The target was a YdhG-like domain-containing protein from Bacilli, or possibly one domain of it. The site was a surface of beta strands and the loops around them, mixing exposed hydrophobic side chains with serines and charged residues.

Target sequence: MDVLETYLTSIEDPVKQEKLRALFAAITKKFPDLVPVIKWNQPMFTAHETFIIGFSVSKPHFSVSPETKCLEQFADAIEKAGYSHTDNIFRIKWTEPIDQALIEDMIAFNLKDKAEMTRFWR

Starting nanobody (VHH): EVQLVESGGGVVQPGRSLRLSCAASGFTFSKYWMHWVRQAPGKGLEWIGNIEDDGDTNYNPSLKSLVTISRDDSTNTLYLQMNSLRAEDTAIYYCARFDFRDFTLDYWGKGTLVTVSS

Structure prediction before any mutation:
């Protein structure tokens, strides 16, 4: 959480900051072996030096990148949650509830799918 | 091939404004997130900000009041507007393309030098 806390305190809107703080805390609690990394002002969680899931903040939303394979696996769940998406990311508006269980399921999927991986990216 | 060419750098006096351009080619510019990064002499890389494919921007908090990023998808051009320039803004300024598959910056321009000097 320490590297994530530095990132979180840089978010000026306290509502956005607290929403992400709660999400990152839940991820860290459920997946304590994930290693958080901040690169290009974009937080990500890694495992055994491979990318698991990344985030990017903007004014109307934040974007979630779980890699394309995971997006395809969870496409129906993303649509059911009401989130817009591209081939590479999905977006959660700050006015929308965060489907924490969906994000946790994506992390679990990537941890299993990439368990034997020796590269950072799939 | 992907190419990014920055321009608009030069010597400017403190307190002045400057707009940098980044001409993009070799990819569908409108579908990509683009970033600006700078490197002051003898220092590491400092992230300035980005702009998403839909035009939404995110900035380094320490620079937020001084910079504006914009894009023109009809001319494949990324812009960086800098205001109230200070000597510490002297740096090489780079534009870079965000790679969604690697969640990192994959192609960088060669940079344009900005020198803020009295």
């Amino acid at each position: 959480m320490d590297v994530l806390e530095t990132y979180l305190t840089s978010i000026e809107d306290p509502v956005k900051q607290e929403k992400l703080r709660a999400l990152f805390a839940a991820i860290t609690k459920k997946f304590p072996d994930l290693v958080p990394v901040i690169k290009w002002n974009q937080p990500m969680f890694t495992a055994h030096e491979t990318f698991i899931i990344g985030f990017s903040v903007s004014k109307p939303h934040f974007s979630v990148s779980p890699e394309t394979k995971c997006l395809e696996q969870f496409a129906d769940a993303i649509e059911k949650a009401g989130y817009s998406h591209t081939d590479n990311i999905f977006r959660i508006k700050w006015t929308e509830p965060i489907d924490q269980a969906l994000i946790e399921d994506m992390i679990a999927f990537n941890l299993k799918d990439k368990a034997e991986m020796t590269r950072f990216w799939r | 091939e992907v190419q990014l060419v920055e321009s608009g750098g030069g010597v400017v006096q403190p307190g002045r404004s400057l707009r940098l351009s980044c001409a993009a080619s070799g990819f569908t510019f409108s579908k990509y997130w683009m970033h600006w990064v700078r490197q002051a002499p003898g220092k590491g890389l400092e992230w300035i900000g980005n702009i998403e494919d839909d035009g939404d921007t995110n900035y380094n908090p320490s620079l937020k009041s001084l910079v504006t990023i914009s894009r023109d998808d009809s001319t494949n051009t990324l812009y960086l507007q800098m205001n109230s320039l200070r000597a510490e803004d002297t740096a090489i300024y780079y534009c870079a393309r965000f790679d969604f598959r690697d969640f990192t910056l994959d192609y960088w321009g060669k940079g344009t030098l900005v020198t803020v000097s009295s």

The structures and binding outcomes described here were all predicted by computer, and none was measured. Numbering is sequential along each chain and follows no antibody scheme.

At the start, the binder's framework residues V37, L45, W47 and W108, together with L105 of CDR3, surrounded target W40. Binder F103 lay across the strands, while the acidic CDR2 faced target H61 and R91. Each mutant was built on and compared with the reference, meaning the best design up to that point.

## Mutant 1: E52K and F103N

With E52K in CDR2 and F103N in CDR3, computed binding went down. Binder E52 had formed a hydrogen bond to target H61 and a salt bridge to R91, while binder F103 had covered a patch including target Q42, M44, F51 and F55. The mutant could not be placed reliably on the target. Either the charge reversal or the lost ring could have been responsible.

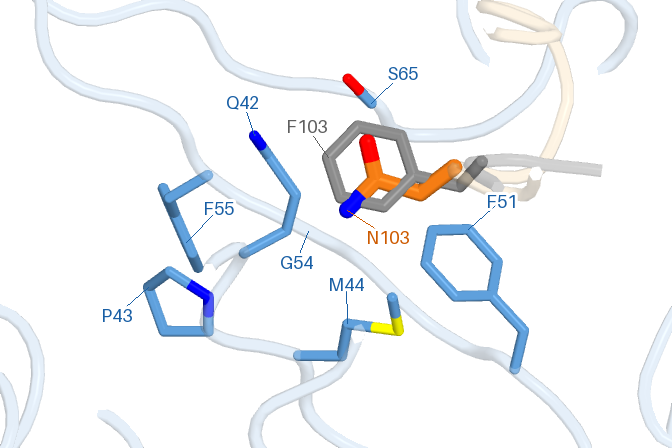
Binder F103N, with the old side chain in gray, the new one in orange, and target residues including Q42, M44, F51 and F55 in blue. Only one of the repeated predictions is pictured each time, with dashes for its possible hydrogen bonds; some don't hold up in repeat predictions, and the text doesn't count them.

## Mutant 2: F103R

The single swap F103R was expected to give a much weaker binder. No dependable bound arrangement emerged, so the arginine's contacts were unknown. The phenylalanine had rested against target M44, F51 and F55, and such nonpolar neighbors would probably offer little compensation for pulling a charged group out of water.

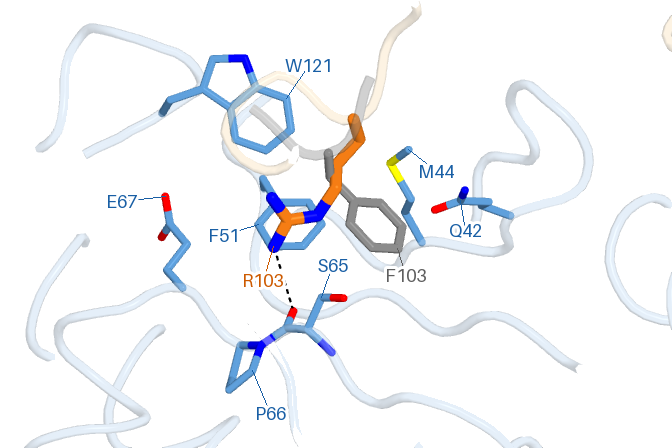
Binder F103R with target M44, F51, S65, E67 and W121.

## Mutant 3: D102F

Computed binding stayed about level with D102F in CDR3, and the swap was not kept. The aspartate had leaned against target W121, and the phenylalanine did likewise. Giving that tryptophan an aromatic partner apparently added little.

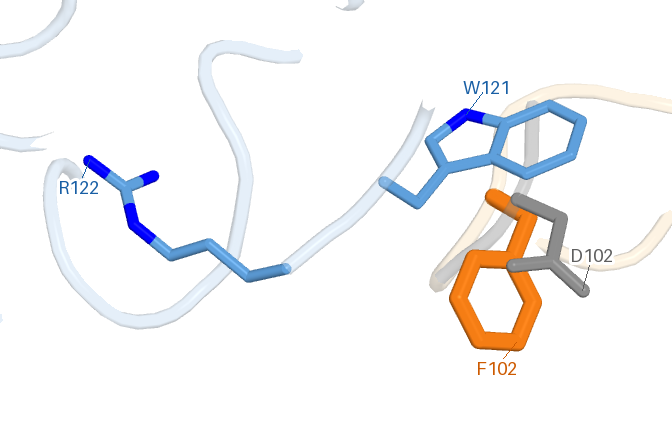
Binder D102F beside target W121 and R122.

## Mutant 4: D102Y

D102Y was computed to be roughly neutral, so the starting design remained the reference. Tyrosine also lay against target W121, while a contact between binder framework P61 and target S10 disappeared. A ring with a hydroxyl seemed no more useful here than a plain one.

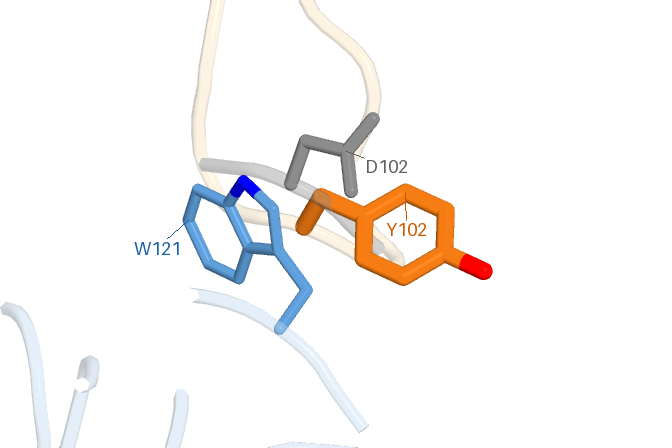
Binder D102Y next to target W121.

## Mutant 5: D53Y and F98V

Pairing D53Y in CDR2 with F98V in CDR3 sent computed binding sharply down. In the reference, binder D53 formed a salt bridge with target R91, and binder F98 sat against target Q42. The mutant gave no trustworthy complex. Losing the charge pair may have hurt, as may putting a short, beta-branched residue at 98, but neither swap was tested alone.

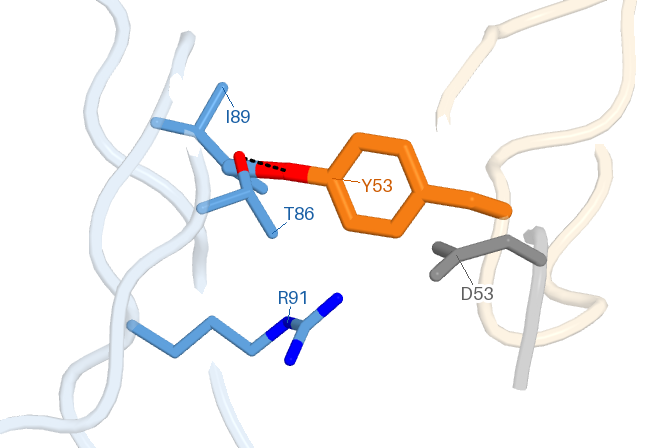
Binder D53Y with target T86, I89 and R91.

## Mutant 6: D54Q

The CDR2 mutant D54Q was expected to be a stronger binder, and it became the reference. The aspartate had only grazed target H61 and R91, whereas glutamine settled against R91. With binder E52 and D53 already pairing with that arginine, extra reach was plausibly worth more than another negative charge.

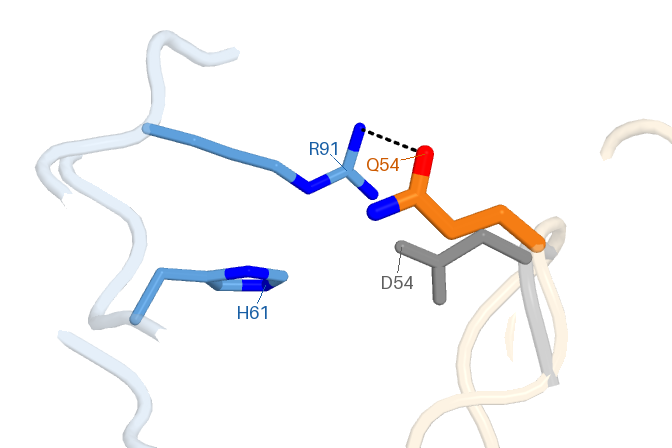
Binder D54Q alongside target H61 and R91.

## Mutant 7: N58Y

N58Y, also in CDR2, was computed to be highly unfavorable. The asparagine had nestled against target V57 and hydrogen-bonded to its backbone. With tyrosine, the binder's placement became uncertain. A bond to the backbone demands a particular distance and angle, which the much larger side chain probably could not meet.

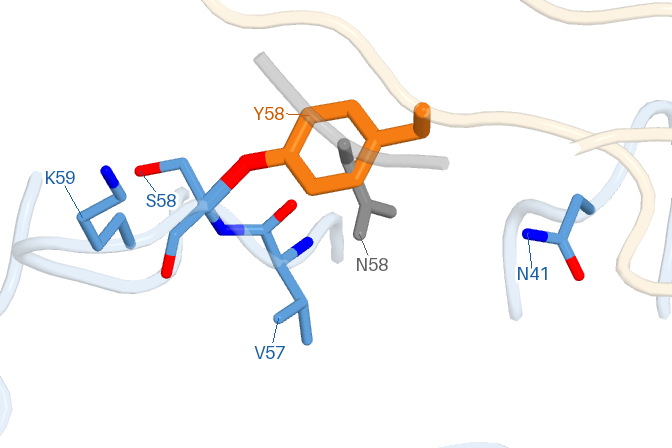
Binder N58Y among target N41, V57, S58 and K59.

## Mutant 8: T104D

After T104D in CDR3, computed binding went up, and the swap joined D54Q in the reference. Threonine had made only glancing contact with target W40. Aspartate hydrogen-bonded to that residue and lay against target K39, forming a salt bridge. The gain likely came from giving an underused position a charge that complemented the lysine. Binder K64 also made closer contact with target E12.

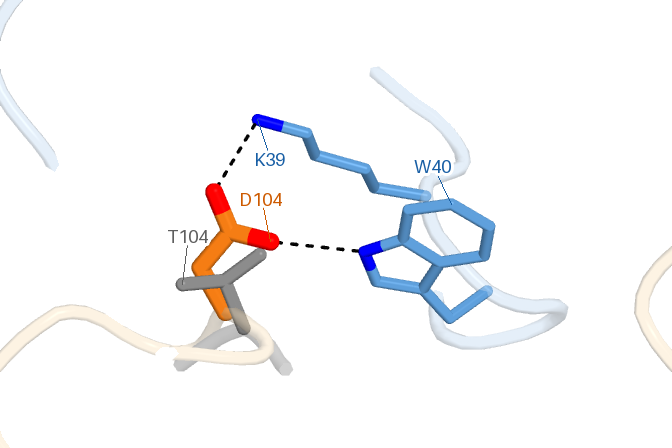
Binder T104D with target K39 and W40.

## Mutant 9: T57S and F100N

Combining T57S in CDR2 with F100N in CDR3 was expected to make a far weaker binder. Binder T57 had just brushed target S58 and K59, and serine found no consistent partner. Binder F100 had covered target N88 and I89; asparagine kept the I89 contact and gained a backbone hydrogen bond to target S65.

Other contacts shifted too, with binder R101 meeting target N88 and binder E52 no longer resting against target H61. The lost aromatic surface seemed the likelier cause, although the pair left that unproven.

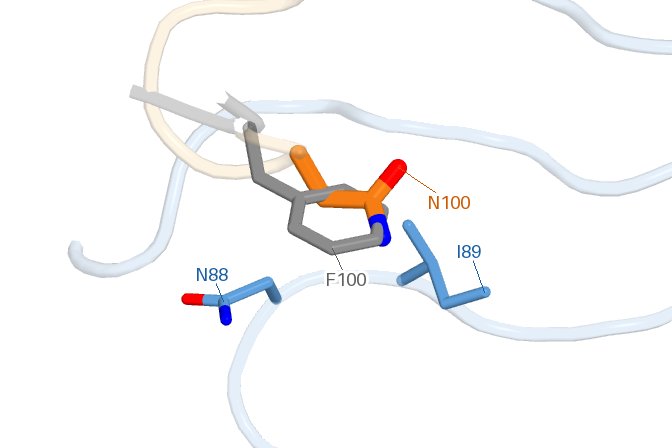
Binder F100N beside target N88 and I89.

## Mutant 10: E52P and D56L

The CDR2 swaps E52P and D56L were together computed to be strongly unfavorable. Proline touched target S58 in place of the glutamate's bonds to H61 and R91, and leucine met target K59 where aspartate had met P60 and H61. Binder D53 and Q54 also lost their hold on target R91. This suggested that the whole loop had shifted, perhaps because proline constrained its backbone, though the leucine may have contributed.

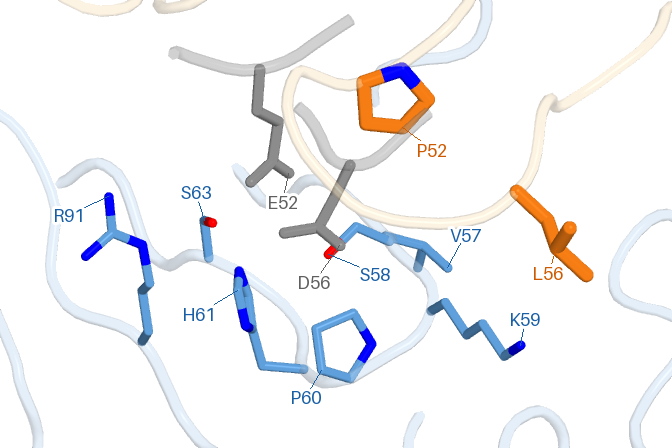
Binder E52P and D56L with target S58, K59, P60, H61 and R91.

## Mutant 11: F100I

Computed binding fell steeply with F100I. Isoleucine still contacted target N88 and I89, so the local contacts did not explain the size of the drop. Farther away, binder Q54 lost its packing against target R91, and binder D102 its hydrogen bond to target W121. The flat ring may have seated the loops in a way that a branched hydrophobic residue could not.

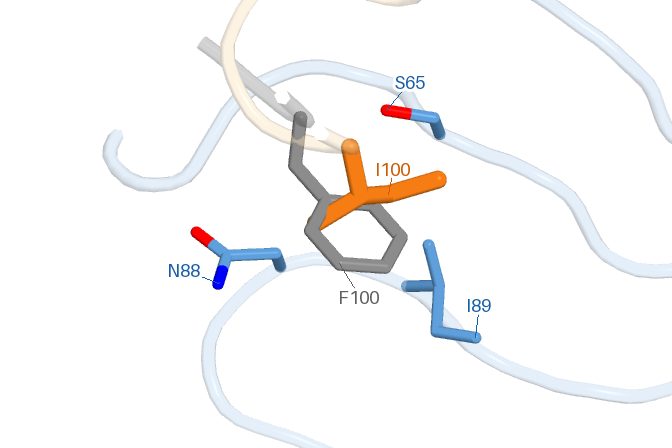
Binder F100I with target S65, N88 and I89.

## Mutant 12: D104Y

The D104Y mutant was expected to be a much weaker binder. It removed the carboxylate that had paired with target K39 at a position also hydrogen-bonded to W40, and no reliable complex was predicted. Since aspartate had also outperformed threonine, a compact acid appeared to suit this spot better than a neutral side chain.

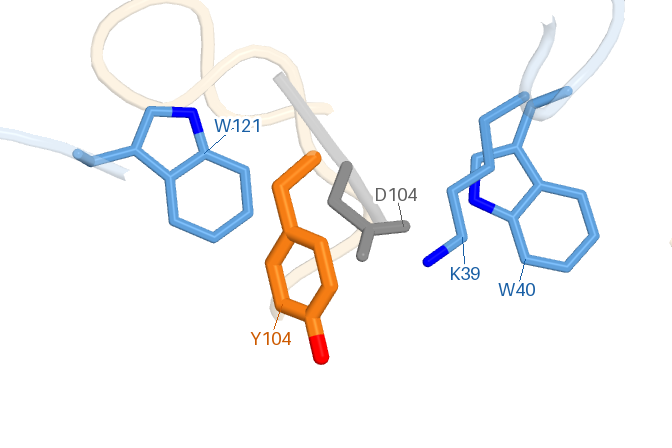
Binder D104Y with target K39, W40 and W121.

## Mutant 13: E52W

E52W drove computed binding far down. Tryptophan spread over target S56, V57, S58, H61 and S63, but gave up the glutamate's hydrogen bond to H61 and salt bridge to R91. Binder Q54 also came away from target R91. Broader contact with this largely polar surface apparently could not replace those specific interactions, even with a new hydrogen bond from binder D56 to target S58.

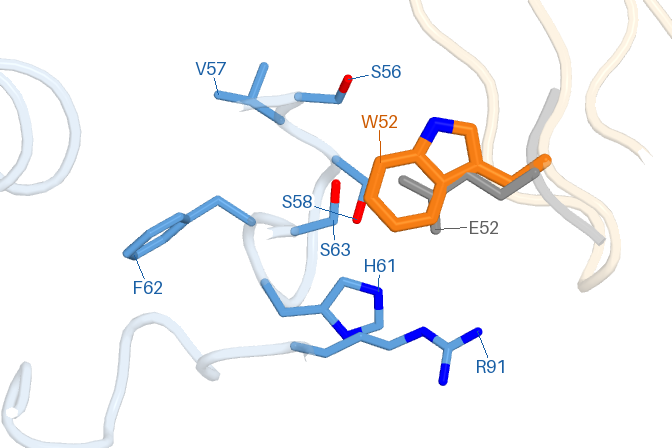
Binder E52W among target S56, S58, H61, S63 and R91.

## Mutant 14: D102L

D102L left computed binding essentially unchanged and was not carried forward. In this reference the aspartate both touched and hydrogen-bonded to target W121, while leucine made no lasting contact with the target. Taken with the phenylalanine and tyrosine results, this implied that binder position 102 contributed little.

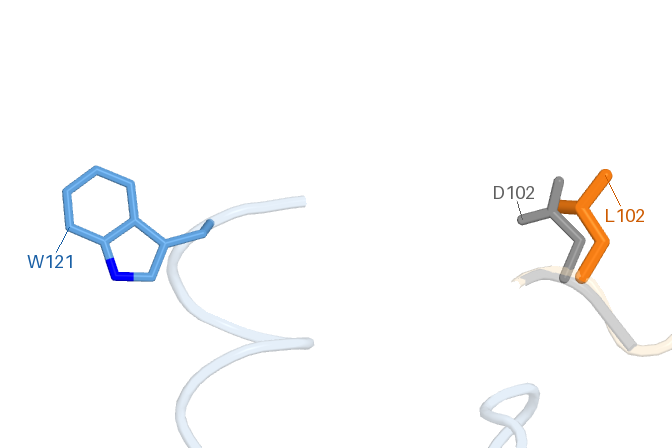
Binder D102L and target W121.

## Mutant 15: F98L and R101K

The CDR3 pair F98L and R101K was computed to be highly favorable, and both swaps entered the reference. Leucine only skimmed target Q42, where phenylalanine had pressed against it. Position 101 stayed peripheral, with arginine lightly touching target E67 and W121, and lysine F51 and E67.

The new contacts appeared elsewhere: binder E52 hydrogen-bonded to target S63, and the backbone of binder F103 to target Q42. Meanwhile, packing against target S10 and E12 and the hydrogen bond to W121 were lost. Smaller side chains may have let the loops settle better, but neither swap could be credited alone.

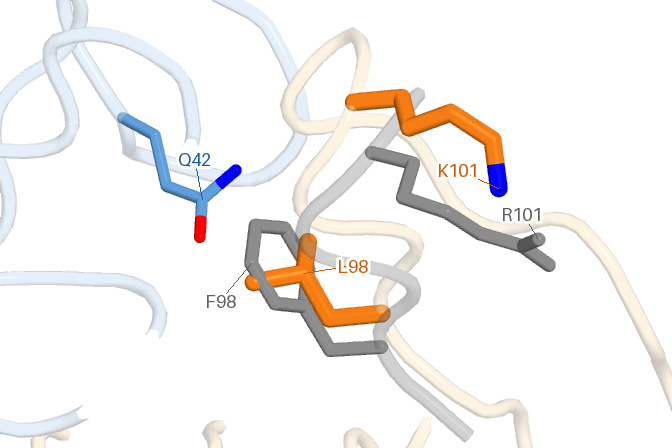
Binder F98L and R101K with target Q42.

## Mutant 16: L98I

With L98I, computed binding dropped a long way. The mutant had no well-defined position on the target, a result that leucine's faint contact with target Q42 could hardly explain. Isoleucine branches closer to the backbone and may have disturbed the base of CDR3. The valine in mutant 5 fitted that idea, although it came with another swap.

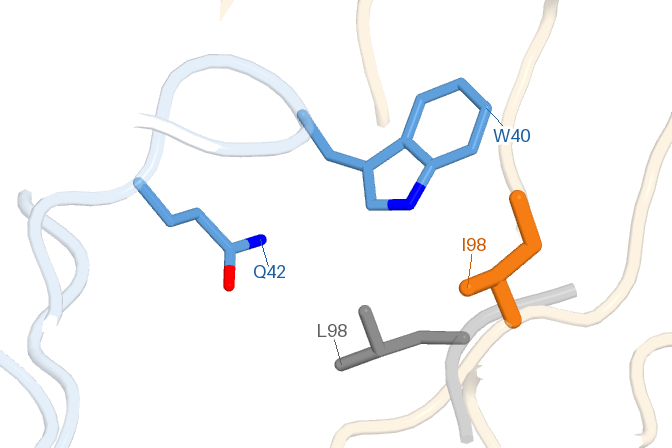
Binder L98I with target W40 and Q42.

## Mutant 17: E52K and K101A

The mutant carrying E52K and K101A was expected to be a weaker binder. Lysine at 52 hydrogen-bonded to target S56, S58 and the V57 backbone, replacing the glutamate's links to H61, S63 and R91. Binder Q54 also lost its hydrogen bond to target R91. Alanine at 101 remained marginal to the interface, so the charge reversal near the arginine was the more plausible cause, though it was not isolated.

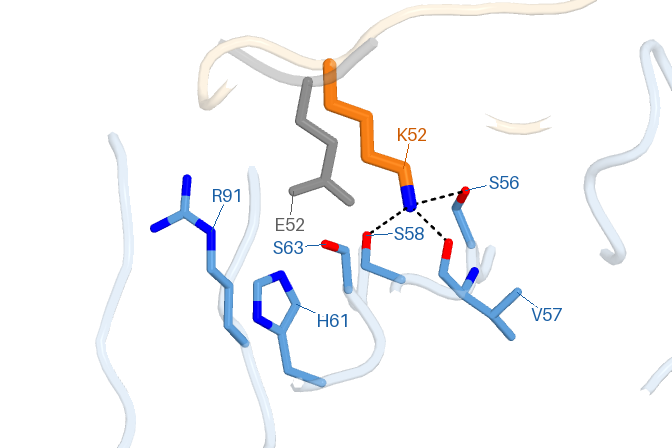
Binder E52K with target S56, V57, S58, H61, S63 and R91.

## What the predictions favored

The best design was mutant 15, which carried D54Q, F98L, R101K and T104D. It was expected to be a much stronger binder than the starting nanobody, and its interface was predicted with confidence.

Final sequence: EVQLVESGGGVVQPGRSLRLSCAASGFTFSKYWMHWVRQAPGKGLEWIGNIEDQGDTNYNPSLKSLVTISRDDSTNTLYLQMNSLRAEDTAIYYCARLDFKDFDLDYWGKGTLVTVSS

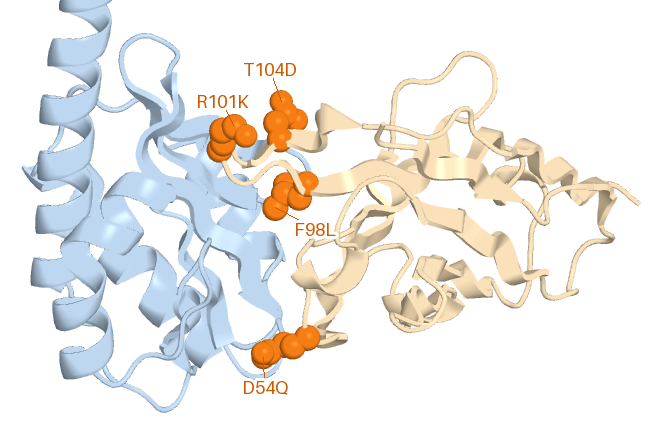
The whole final complex, with the target in pale blue, the binder in pale orange, and side chains that differ from the start as orange spheres.

The predictions favored a hydrophobic center flanked by well-placed polar groups. Binder V37, L45, W47, L105 and W108 enclosed target W40, and binder W33 lay on target S56, S63 and I89, though none of these was varied. Phenylalanine was preferred at binder 103, over target M44, F51 and F55, and at binder 100, against target N88 and I89.

Around that center, target R91 was best served by binder acids at 52 and 53 with glutamine at 54, and target K39 by aspartate at binder 104. The compact asparagine at binder 58 suited target V57. Leucine at binder 98 and lysine at 101 were favored as a pair, while 102 accepted several side chains without benefit.

The changes to avoid, by these predictions, were a positive charge at binder 103, loss of the ring at 100, beta branching at 98, and bulky aromatics in place of the polar residues at 52, 58 or 104. Every mutant that gave up a salt bridge to target R91 or K39 was computed to bind more weakly.